# A nanobody on the sheet of a ubiquitin-like domain

The surface we are looking at is a set of beta strands and the loops around them. The strands offer hydrophobic and aromatic side chains, and beside them runs a loop rich in glycines and acidic residues. It belongs to a ubiquitin-like domain-containing protein from Cuscuta sect. Cleistogrammica, and a nanobody covers it with all three CDRs and a little framework.

Here is the target: MMMMMMMVAVEILTGRWFNVLLGDGATVLDLKKEICVQDKQLPRDRLVLVMDGGGEEQCLMSDDGALLADYGVGDGSHVYLFFTLPPSATSHC

And here is the starting nanobody: QVQLVESGGGLVQAGGSLRLSCAASGSISSKAIPGWYRQAPGKERELVAAILTRRLTQYADSVKGRFTISRDNAKNTVYLQMNSLKPEDTAVYYCNFHPLRRTPYSSDEGNYWGKGTPVTVSS

Predicted structure:
């Protein structure tokens, strides 16, 4: 049985880009973990992933347990990384 | 057609504050990401701050803790509050609404820029 993979581009508008390779059954949390592997300075508890939802509004991927595919993320998808305000000191990646 | 009107720039002493405004007119996609960029003489334009929602932001490391981006959706306006200004903050500041892309190869159509507002911070 062949495992299907997808490449997701993740952009921070300050000029950082990541290409992240994931299985097609990966969750939002899996993507966040892989982002933190690539950049350990990021504040893991404050990551929010956003994509074009196909309509007039952006789609916030707020459910860490949801499949990326449930948000319409697949091979060649482009997502954006934003950060919530820090409520207090949190751990970094 | 979209027009962006920037205001609030000027000359200020180091340690001072300025508040930049960018009023948008016309139809701007709700998916576009408002942001402030700056360009100092002889340097490339750089992102200063971007805002998706009141609580979802990005800041350049050089301005974190000093600058605050905000938006007022009712007025279709984006603000940059600049505190504790330093001579290094001297630049032309540009407002921008960045379109979201579904793929890395998507068109940048609908990417709108203001004309810029100069900020000079004297020592």
């Amino acid at each position: 049985m062949m495992m299907m993979m997808m490449m997701v581009a993740v952009e921070i508008l300050t000029g950082r880009w990541f290409n992240v390779l994931l299985g097609d059954g990966a969750t939002v949390l899996d993507l966040k973990k892989e982002i933190c592997v690539q950049d350990k300075q990021l504040p893991r508890d404050r990551l929010v992933l956003v994509m074009d939802g196909g309509g007039e509004e952006q789609c916030l991927m707020s459910d860490d347990g949801a499949l990326l595919a449930d948000y319409g993320v697949g091979d060649g998808s482009h997502v954006y990384l934003f950060f919530t305000l820090p409520p207090s000191a949190t751990s970094h990646c | 057609q979209v027009q962006l009107v920037e205001s609030g720039g000027g000359l200020v002493q180091a340690g001072g504050s300025l508040r930049l405004s960018c009023a948008a007119s016309g139809s701007i996609s709700s998916k576009a990401i408002p942001g402030w960029y700056r360009q100092a003489p002889g340097k490339e334009r750089e992102l200063v701050a971007a805002i998706l929602t009141r609580r979802l932001t990005q800041y350049a490391d050089s301005v974190k803790g000093r600058f605050t981006i905000s938006r007022d959706n009712a007025k279709n306006t984006v603000y940059l509050q600049m505190n504790s200004l330093k001579p290094e903050d001297t630049a032309v500041y540009y407002c921008n609404f960045h379109p979201l892309r579904r793929t890395p190869y998507s068109s940048d159509e609908g990417n709108y820029w203001g004309k810029g507002t100069p900020v000079t911070v004297s020592s």

All structures and binding outcomes here are computed, and none has been checked by experiment. Residues are numbered sequentially along each chain, without an antibody numbering scheme. Mutations are always in the nanobody, and each round builds on the running best and is compared with it.

## The three CDRs and their footholds

Round 1 makes Ile51 to Val, Leu52 to Phe and Thr103 to Val, and predicted affinity decreases. Leu52 originally rests against the target's Val50, Gln58 and Phe82, where a ring might be crowded. But the variant cannot be placed reliably, so we cannot tell which mutation is responsible.

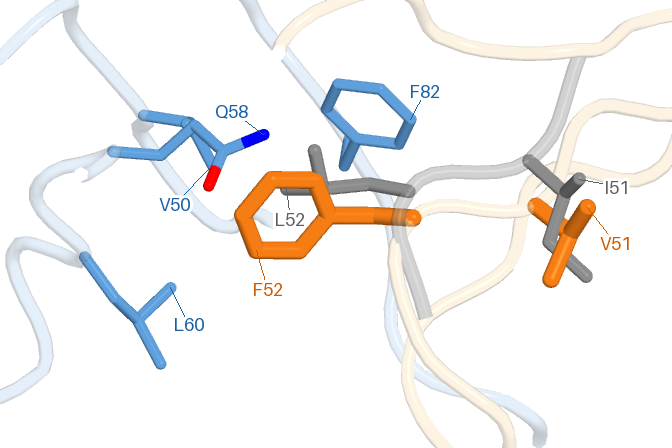
Leu52 to Phe and Ile51 to Val near target Val50, Gln58, Leu60 and Phe82, with old side chains gray, new ones orange and target residues blue. Throughout, dashed lines are the polar contacts of just the one model drawn; the description keeps to bonds found in a majority of the models.

Round 2 tries Lys31 to Tyr, Arg55 to Leu and Tyr59 to Thr. Again predicted affinity decreases, and the binding position is uncertain. Lys31 lies along the target's acidic loop, forming a salt bridge with Asp52 and a hydrogen bond to the Gly55 backbone. Tyrosine cannot supply that charge, which is one plausible cause.

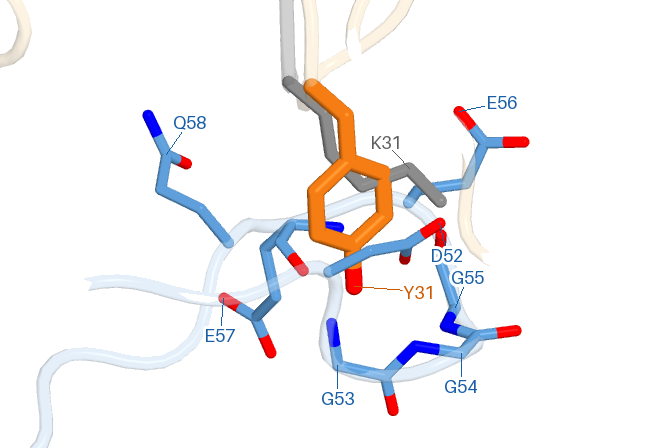
Lys31 to Tyr, laid onto the earlier design's pose, beside the target's Asp52 to Gln58.

Round 3 changes only Arg101 to Ser, and this lowers predicted affinity. The arginine pairs with target Glu11, while its backbone hydrogen-bonds to target Tyr80. The variant has no dependable placement, but since serine offers the same backbone, the long, basic side chain probably matters.

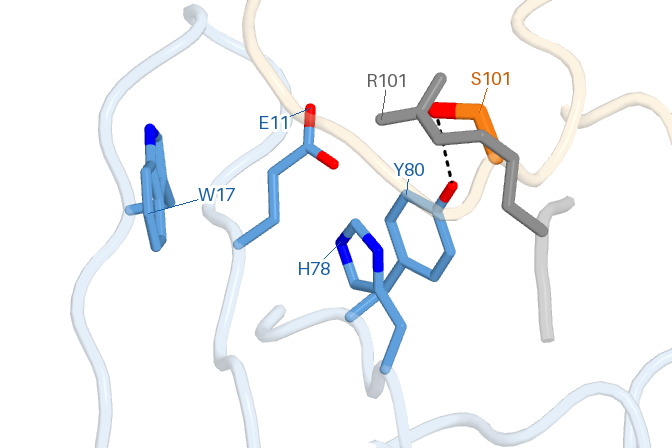
Arg101 to Ser near target Glu11, Trp17, His78 and Tyr80.

With Arg55 to Asp in round 4, predicted affinity holds about steady. Either residue makes the same backbone-to-backbone hydrogen bond with target Leu85. A main-chain contact can survive even a charge reversal, which likely explains the indifference. The starting design remains the running best.

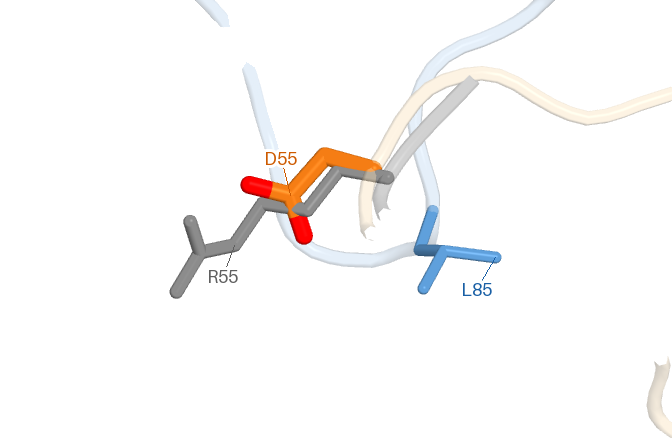
Arg55 to Asp beside target Leu85.

Round 5 makes Leu52 to Ala, and predicted affinity increases. Alanine keeps the contact with target Phe82 and gives up target Val50 and Gln58. In exchange, the backbones of nanobody Ala32 and Thr53 now hydrogen-bond to that glutamine. Removing bulk seems to let both loops settle around it. This becomes the running best.

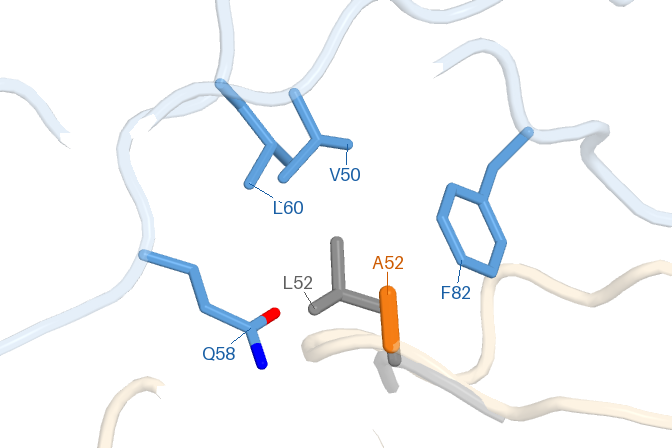
Leu52 to Ala among target Val50, Gln58, Leu60 and Phe82.

## CDR3 and the region around target Tyr80

In round 6 we have Ala50 to Phe, Ala52 to Tyr and Leu100 to Tyr, and predicted affinity decreases sharply. Both alanines sit near target Phe82, and Leu100 nestles among target Met51, Asp52, Gln58 and Tyr80. The added rings may overfill these spaces, although no trustworthy arrangement emerges to show it.

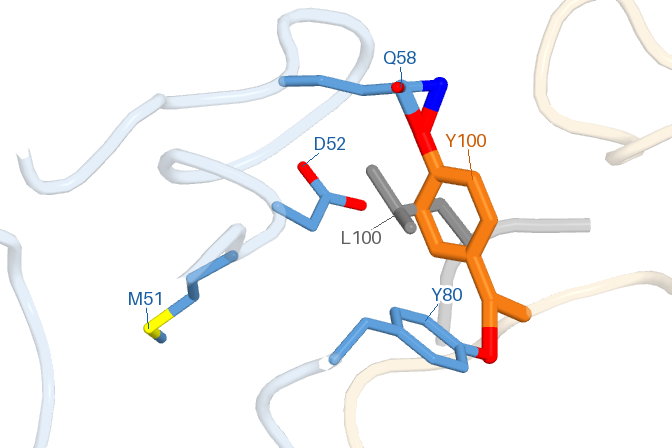
Leu100 to Tyr near target Met51, Asp52, Gln58 and Tyr80.

Ala32 to Val, Ala52 to Pro and Arg102 to Pro make up round 7, which brings a decrease in predicted affinity. Positions 32 and 52 keep their contacts. Position 102 loses its salt bridge to target Asp52 and its backbone bond to target His78. Proline has neither a charge nor a backbone NH, making it the likeliest suspect.

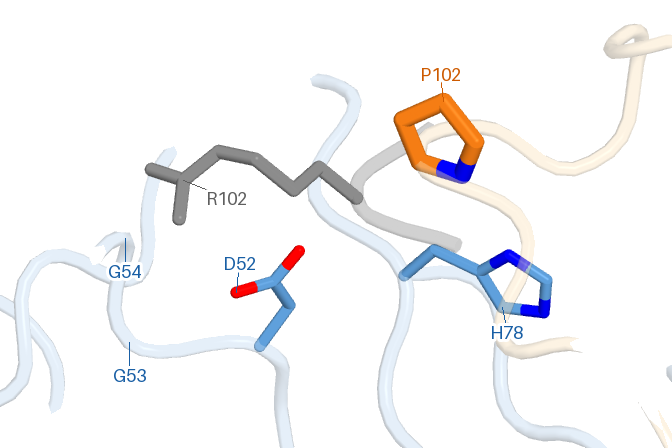
Arg102 to Pro near target Asp52, Gly53, Gly54 and His78.

Round 8 combines Thr57 to Ala, Leu100 to Met and Pro104 to Tyr, leaving predicted affinity essentially unchanged. Alanine preserves the backbone bond to target Phe83, and methionine extends to target Val50. Where proline touched target Ala9 and His78, tyrosine meets Met7, Ala9 and Gly76, bonding to the Gly76 backbone. Meanwhile, nanobody Arg101 loses its salt bridge, perhaps offsetting the gains. Nothing is carried forward.

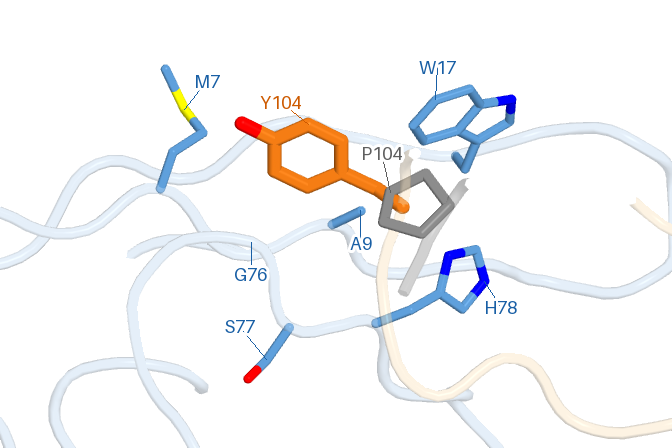
Pro104 to Tyr near target Met7, Ala9, Gly76 and His78.

Round 9 brings Pro99 to Glu together with Leu100 to Met and Pro104 to Tyr, and predicted affinity increases. Tyr104 makes the same new contacts, Met100 keeps leucine's partners, and nanobody His98 again gains a hydrogen bond to target Tyr80. Arg101's salt bridge goes here too, so it is evidently dispensable. Glu99, like the proline, only grazes target Tyr80, and the contacts do not explain the difference from round 8. All three mutations join the running best.

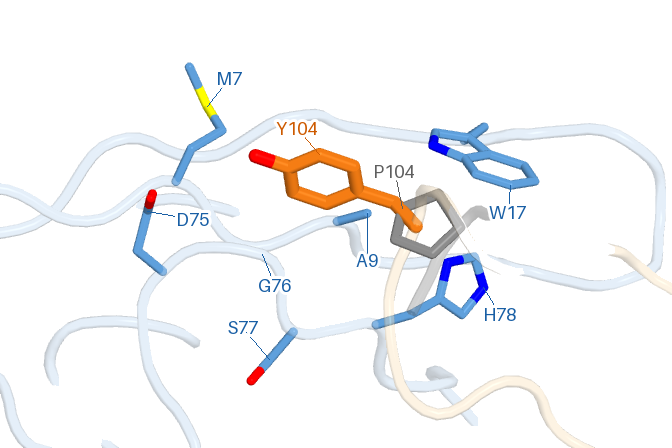
Pro104 to Tyr beside target Met7, Ala9 and the stretch from Asp75 to His78.

For round 10, the mutations are Gln58 to Glu, His98 to Arg and Tyr104 to Pro, and the decrease in predicted affinity is large. The nanobody's Gln58 had hydrogen-bonded to the backbone of target Leu13, Thr14 and Leu81, and glutamate keeps none of those bonds. Arg98 trades target Leu13 and Tyr80 for a salt bridge with Glu11, while Pro104 loses the backbone bond to target Gly76. The new charge pairing apparently cannot cover the combined losses.

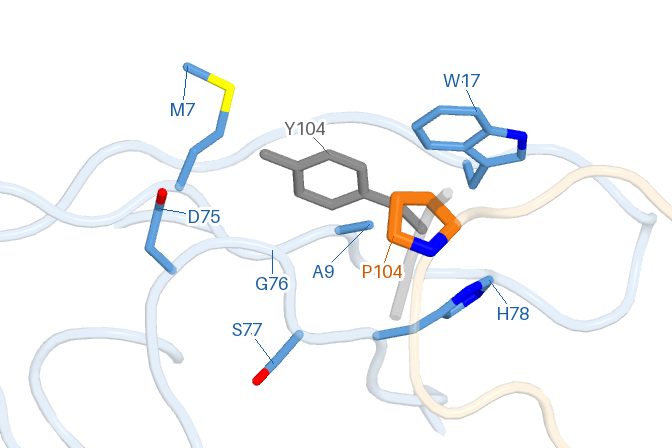
Tyr104 to Pro near target Met7, Ala9, Trp17 and Gly76.

Round 11 tests Arg102 to Trp alone, and predicted affinity falls steeply. Tryptophan still touches target Asp52, but the backbone bond to target His78 disappears, as does nanobody Ala32's bond to target Gln58. Together with the proline variant, this suggests that a flexible, basic residue suits this spot by the acidic loop.

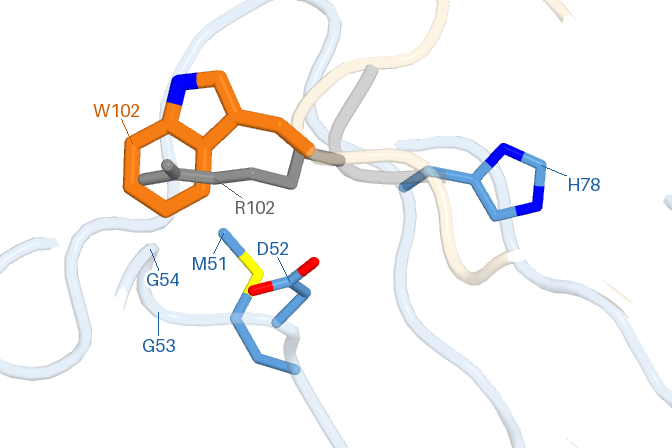
Arg102 to Trp near target Met51, Asp52, Gly53 and His78.

Thr103 to Tyr, in round 12, makes no real difference to predicted affinity. Threonine only skims target Gly76, Ser77 and His78, and tyrosine settles against Gly76. The position seems peripheral enough to accept a ring without profiting from it, and Thr103 stays.

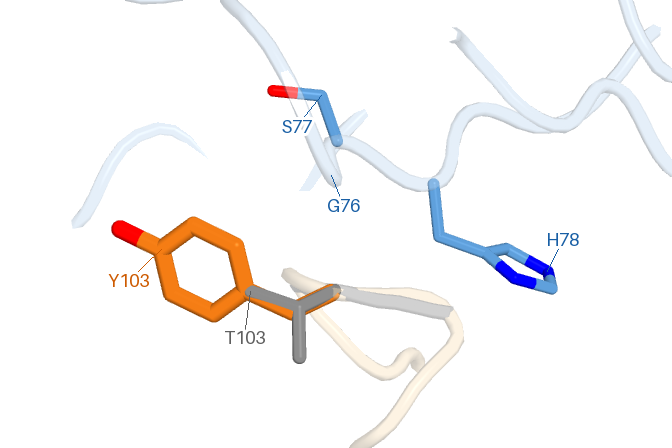
Thr103 to Tyr beside target Gly76, Ser77 and His78.

## The flanking loops of the target

Round 13 makes Lys31 to Arg, Ala32 to Asp and Met100 to Leu. Predicted affinity decreases. Arginine retains lysine's contacts, including the salt bridge to target Asp52, and Asp32 keeps its backbone bond to target Gln58. Leucine, however, no longer reaches target Met51 or Gln58. That looser fit could be the cost, as could placing an aspartate near an acidic loop.

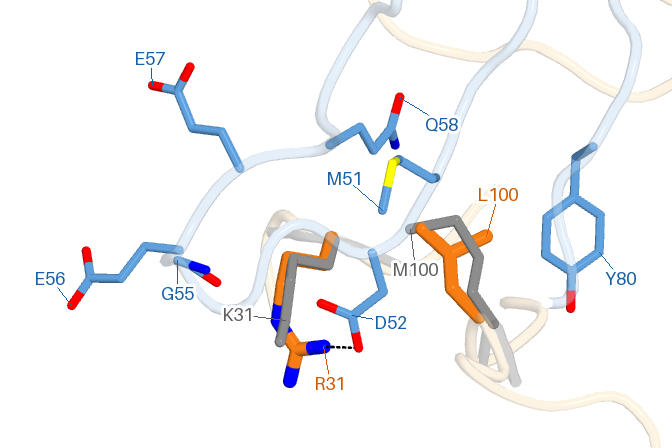
Lys31 to Arg and Met100 to Leu near target Met51, Asp52, Glu56, Gln58 and Tyr80.

Predicted affinity also decreases in round 14, with Tyr59 to Leu, Arg101 to Lys and Tyr104 to Phe. Position 59 loses its faint contact with target Thr14. Lysine keeps target His78 and Tyr80 but misses Trp17, against which arginine's flat guanidinium group could lie. Phenylalanine retains tyrosine's contacts and adds target Val8 and Ser77, so the visible losses lie with the other mutations, though none is isolated.

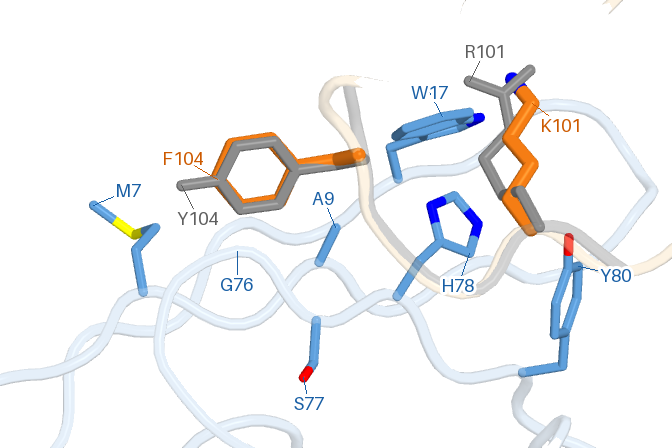
Tyr104 to Phe and Arg101 to Lys near target Met7, Ala9, Trp17, Gly76 and His78.

## CDR2 and the region around target Phe82

Round 15 changes the nanobody's Gln58 to Met, and predicted affinity goes down. Methionine lies against target Ile12, Phe82 and Phe83, but cannot reproduce glutamine's hydrogen bonds to the target backbone. In this setting, its nonpolar contact seems insufficient to replace them.

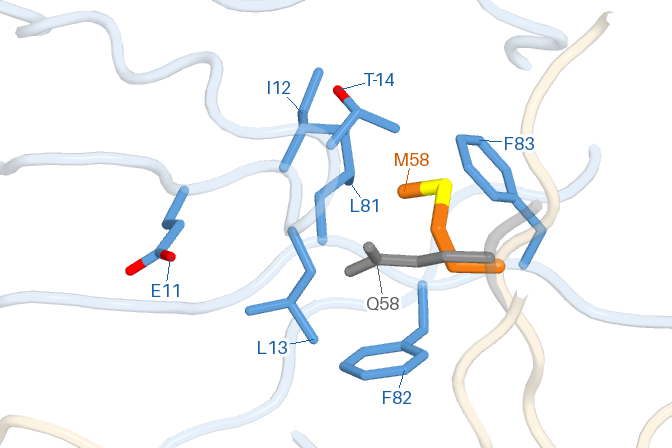
Nanobody Gln58 to Met among target Ile12, Leu13, Thr14, Leu81, Phe82 and Phe83.

Round 16 combines Thr57 to Ala, Gln58 to Val and His98 to Lys, and predicted affinity increases. Valine also forfeits glutamine's hydrogen bonds, sitting against target Phe82 and Phe83. Ala57 keeps the backbone bond to target Phe83, while Lys98 keeps target Leu13 and lets go of Tyr80. Elsewhere, nanobody Ile33 and Tyr105 gain contact with target Leu13 and Gly76, respectively. A compact, branched residue may suit this strand better than methionine, but the contacts do not settle the cause. The trio enters the running best.

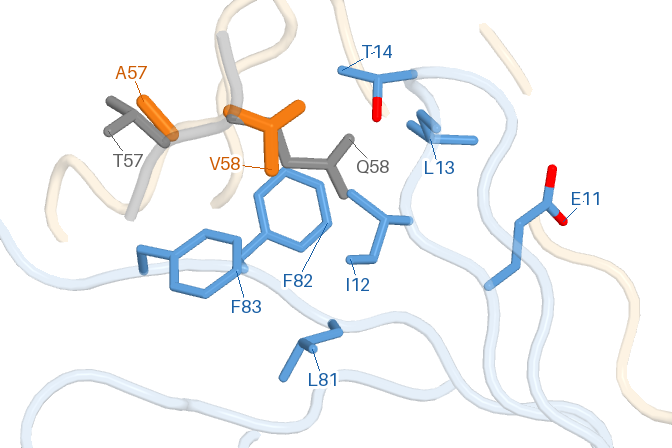
Nanobody Gln58 to Val and Thr57 to Ala near target Leu13, Leu81, Phe82 and Phe83.

Round 17 tries Ser30 to Arg, Ala52 to Met and Ala57 to Val, giving a large decrease in predicted affinity. Arg30 loses serine's hydrogen bond to the target's Glu56 backbone, and Val57 adds contact with target Leu85. Met52 touches target Val50 and Gln58 as leucine once did, and the bonds from nanobody Ala32 and Thr53 to that glutamine vanish. This looks like round 5 in reverse, although the other mutations may contribute.

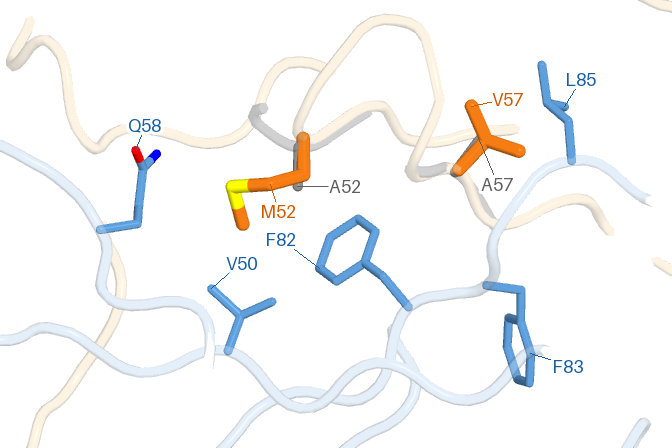
Ala52 to Met and Ala57 to Val near target Val50, Gln58, Phe82, Phe83 and Leu85.

## The interface as a whole

The best design overall comes from round 16. It carries Leu52 to Ala, Thr57 to Ala, Gln58 to Val, His98 to Lys, Pro99 to Glu, Leu100 to Met and Pro104 to Tyr. Its modelled interface is confident, and its predicted affinity is far above the starting nanobody's.

Its sequence is: QVQLVESGGGLVQAGGSLRLSCAASGSISSKAIPGWYRQAPGKERELVAAIATRRLAVYADSVKGRFTISRDNAKNTVYLQMNSLKPEDTAVYYCNFKEMRRTYYSSDEGNYWGKGTPVTVSS

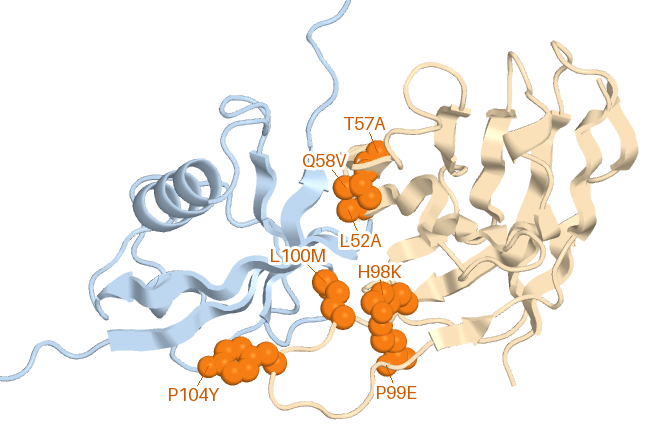
The whole final complex, with the target pale blue, the nanobody pale orange and side chains that differ from the start as orange spheres.

So what does this target want from a binder? The predictions favor nonpolar cover for target Leu13 and Phe82, supplied by nanobody Ile33, Leu47, Leu56 and Val58. They favor a small residue at nanobody position 52, apparently leaving room for target Gln58 to bond with the CDR1 and CDR2 backbones. Beside the target's acidic loop, they favor the basic Lys31 and Arg102, with Arg101 reaching target His78 and Tyr80.

Backbone pairing from nanobody positions 57, 102 and 104 to target Phe83, His78 and Gly76 ties the interface together. Flexible Met100 and aromatic Tyr104 are favored as part of a combination, as is Val58, while positions 55 and 103 tolerate the substitutions tested alone.

The predictions argue against bulk at nanobody position 52, serine at 101, tryptophan or proline at 102, and methionine as a lone replacement at 58. Above all, they favor side chains that leave the backbone hydrogen bonds intact, even at the price of touching less of the target.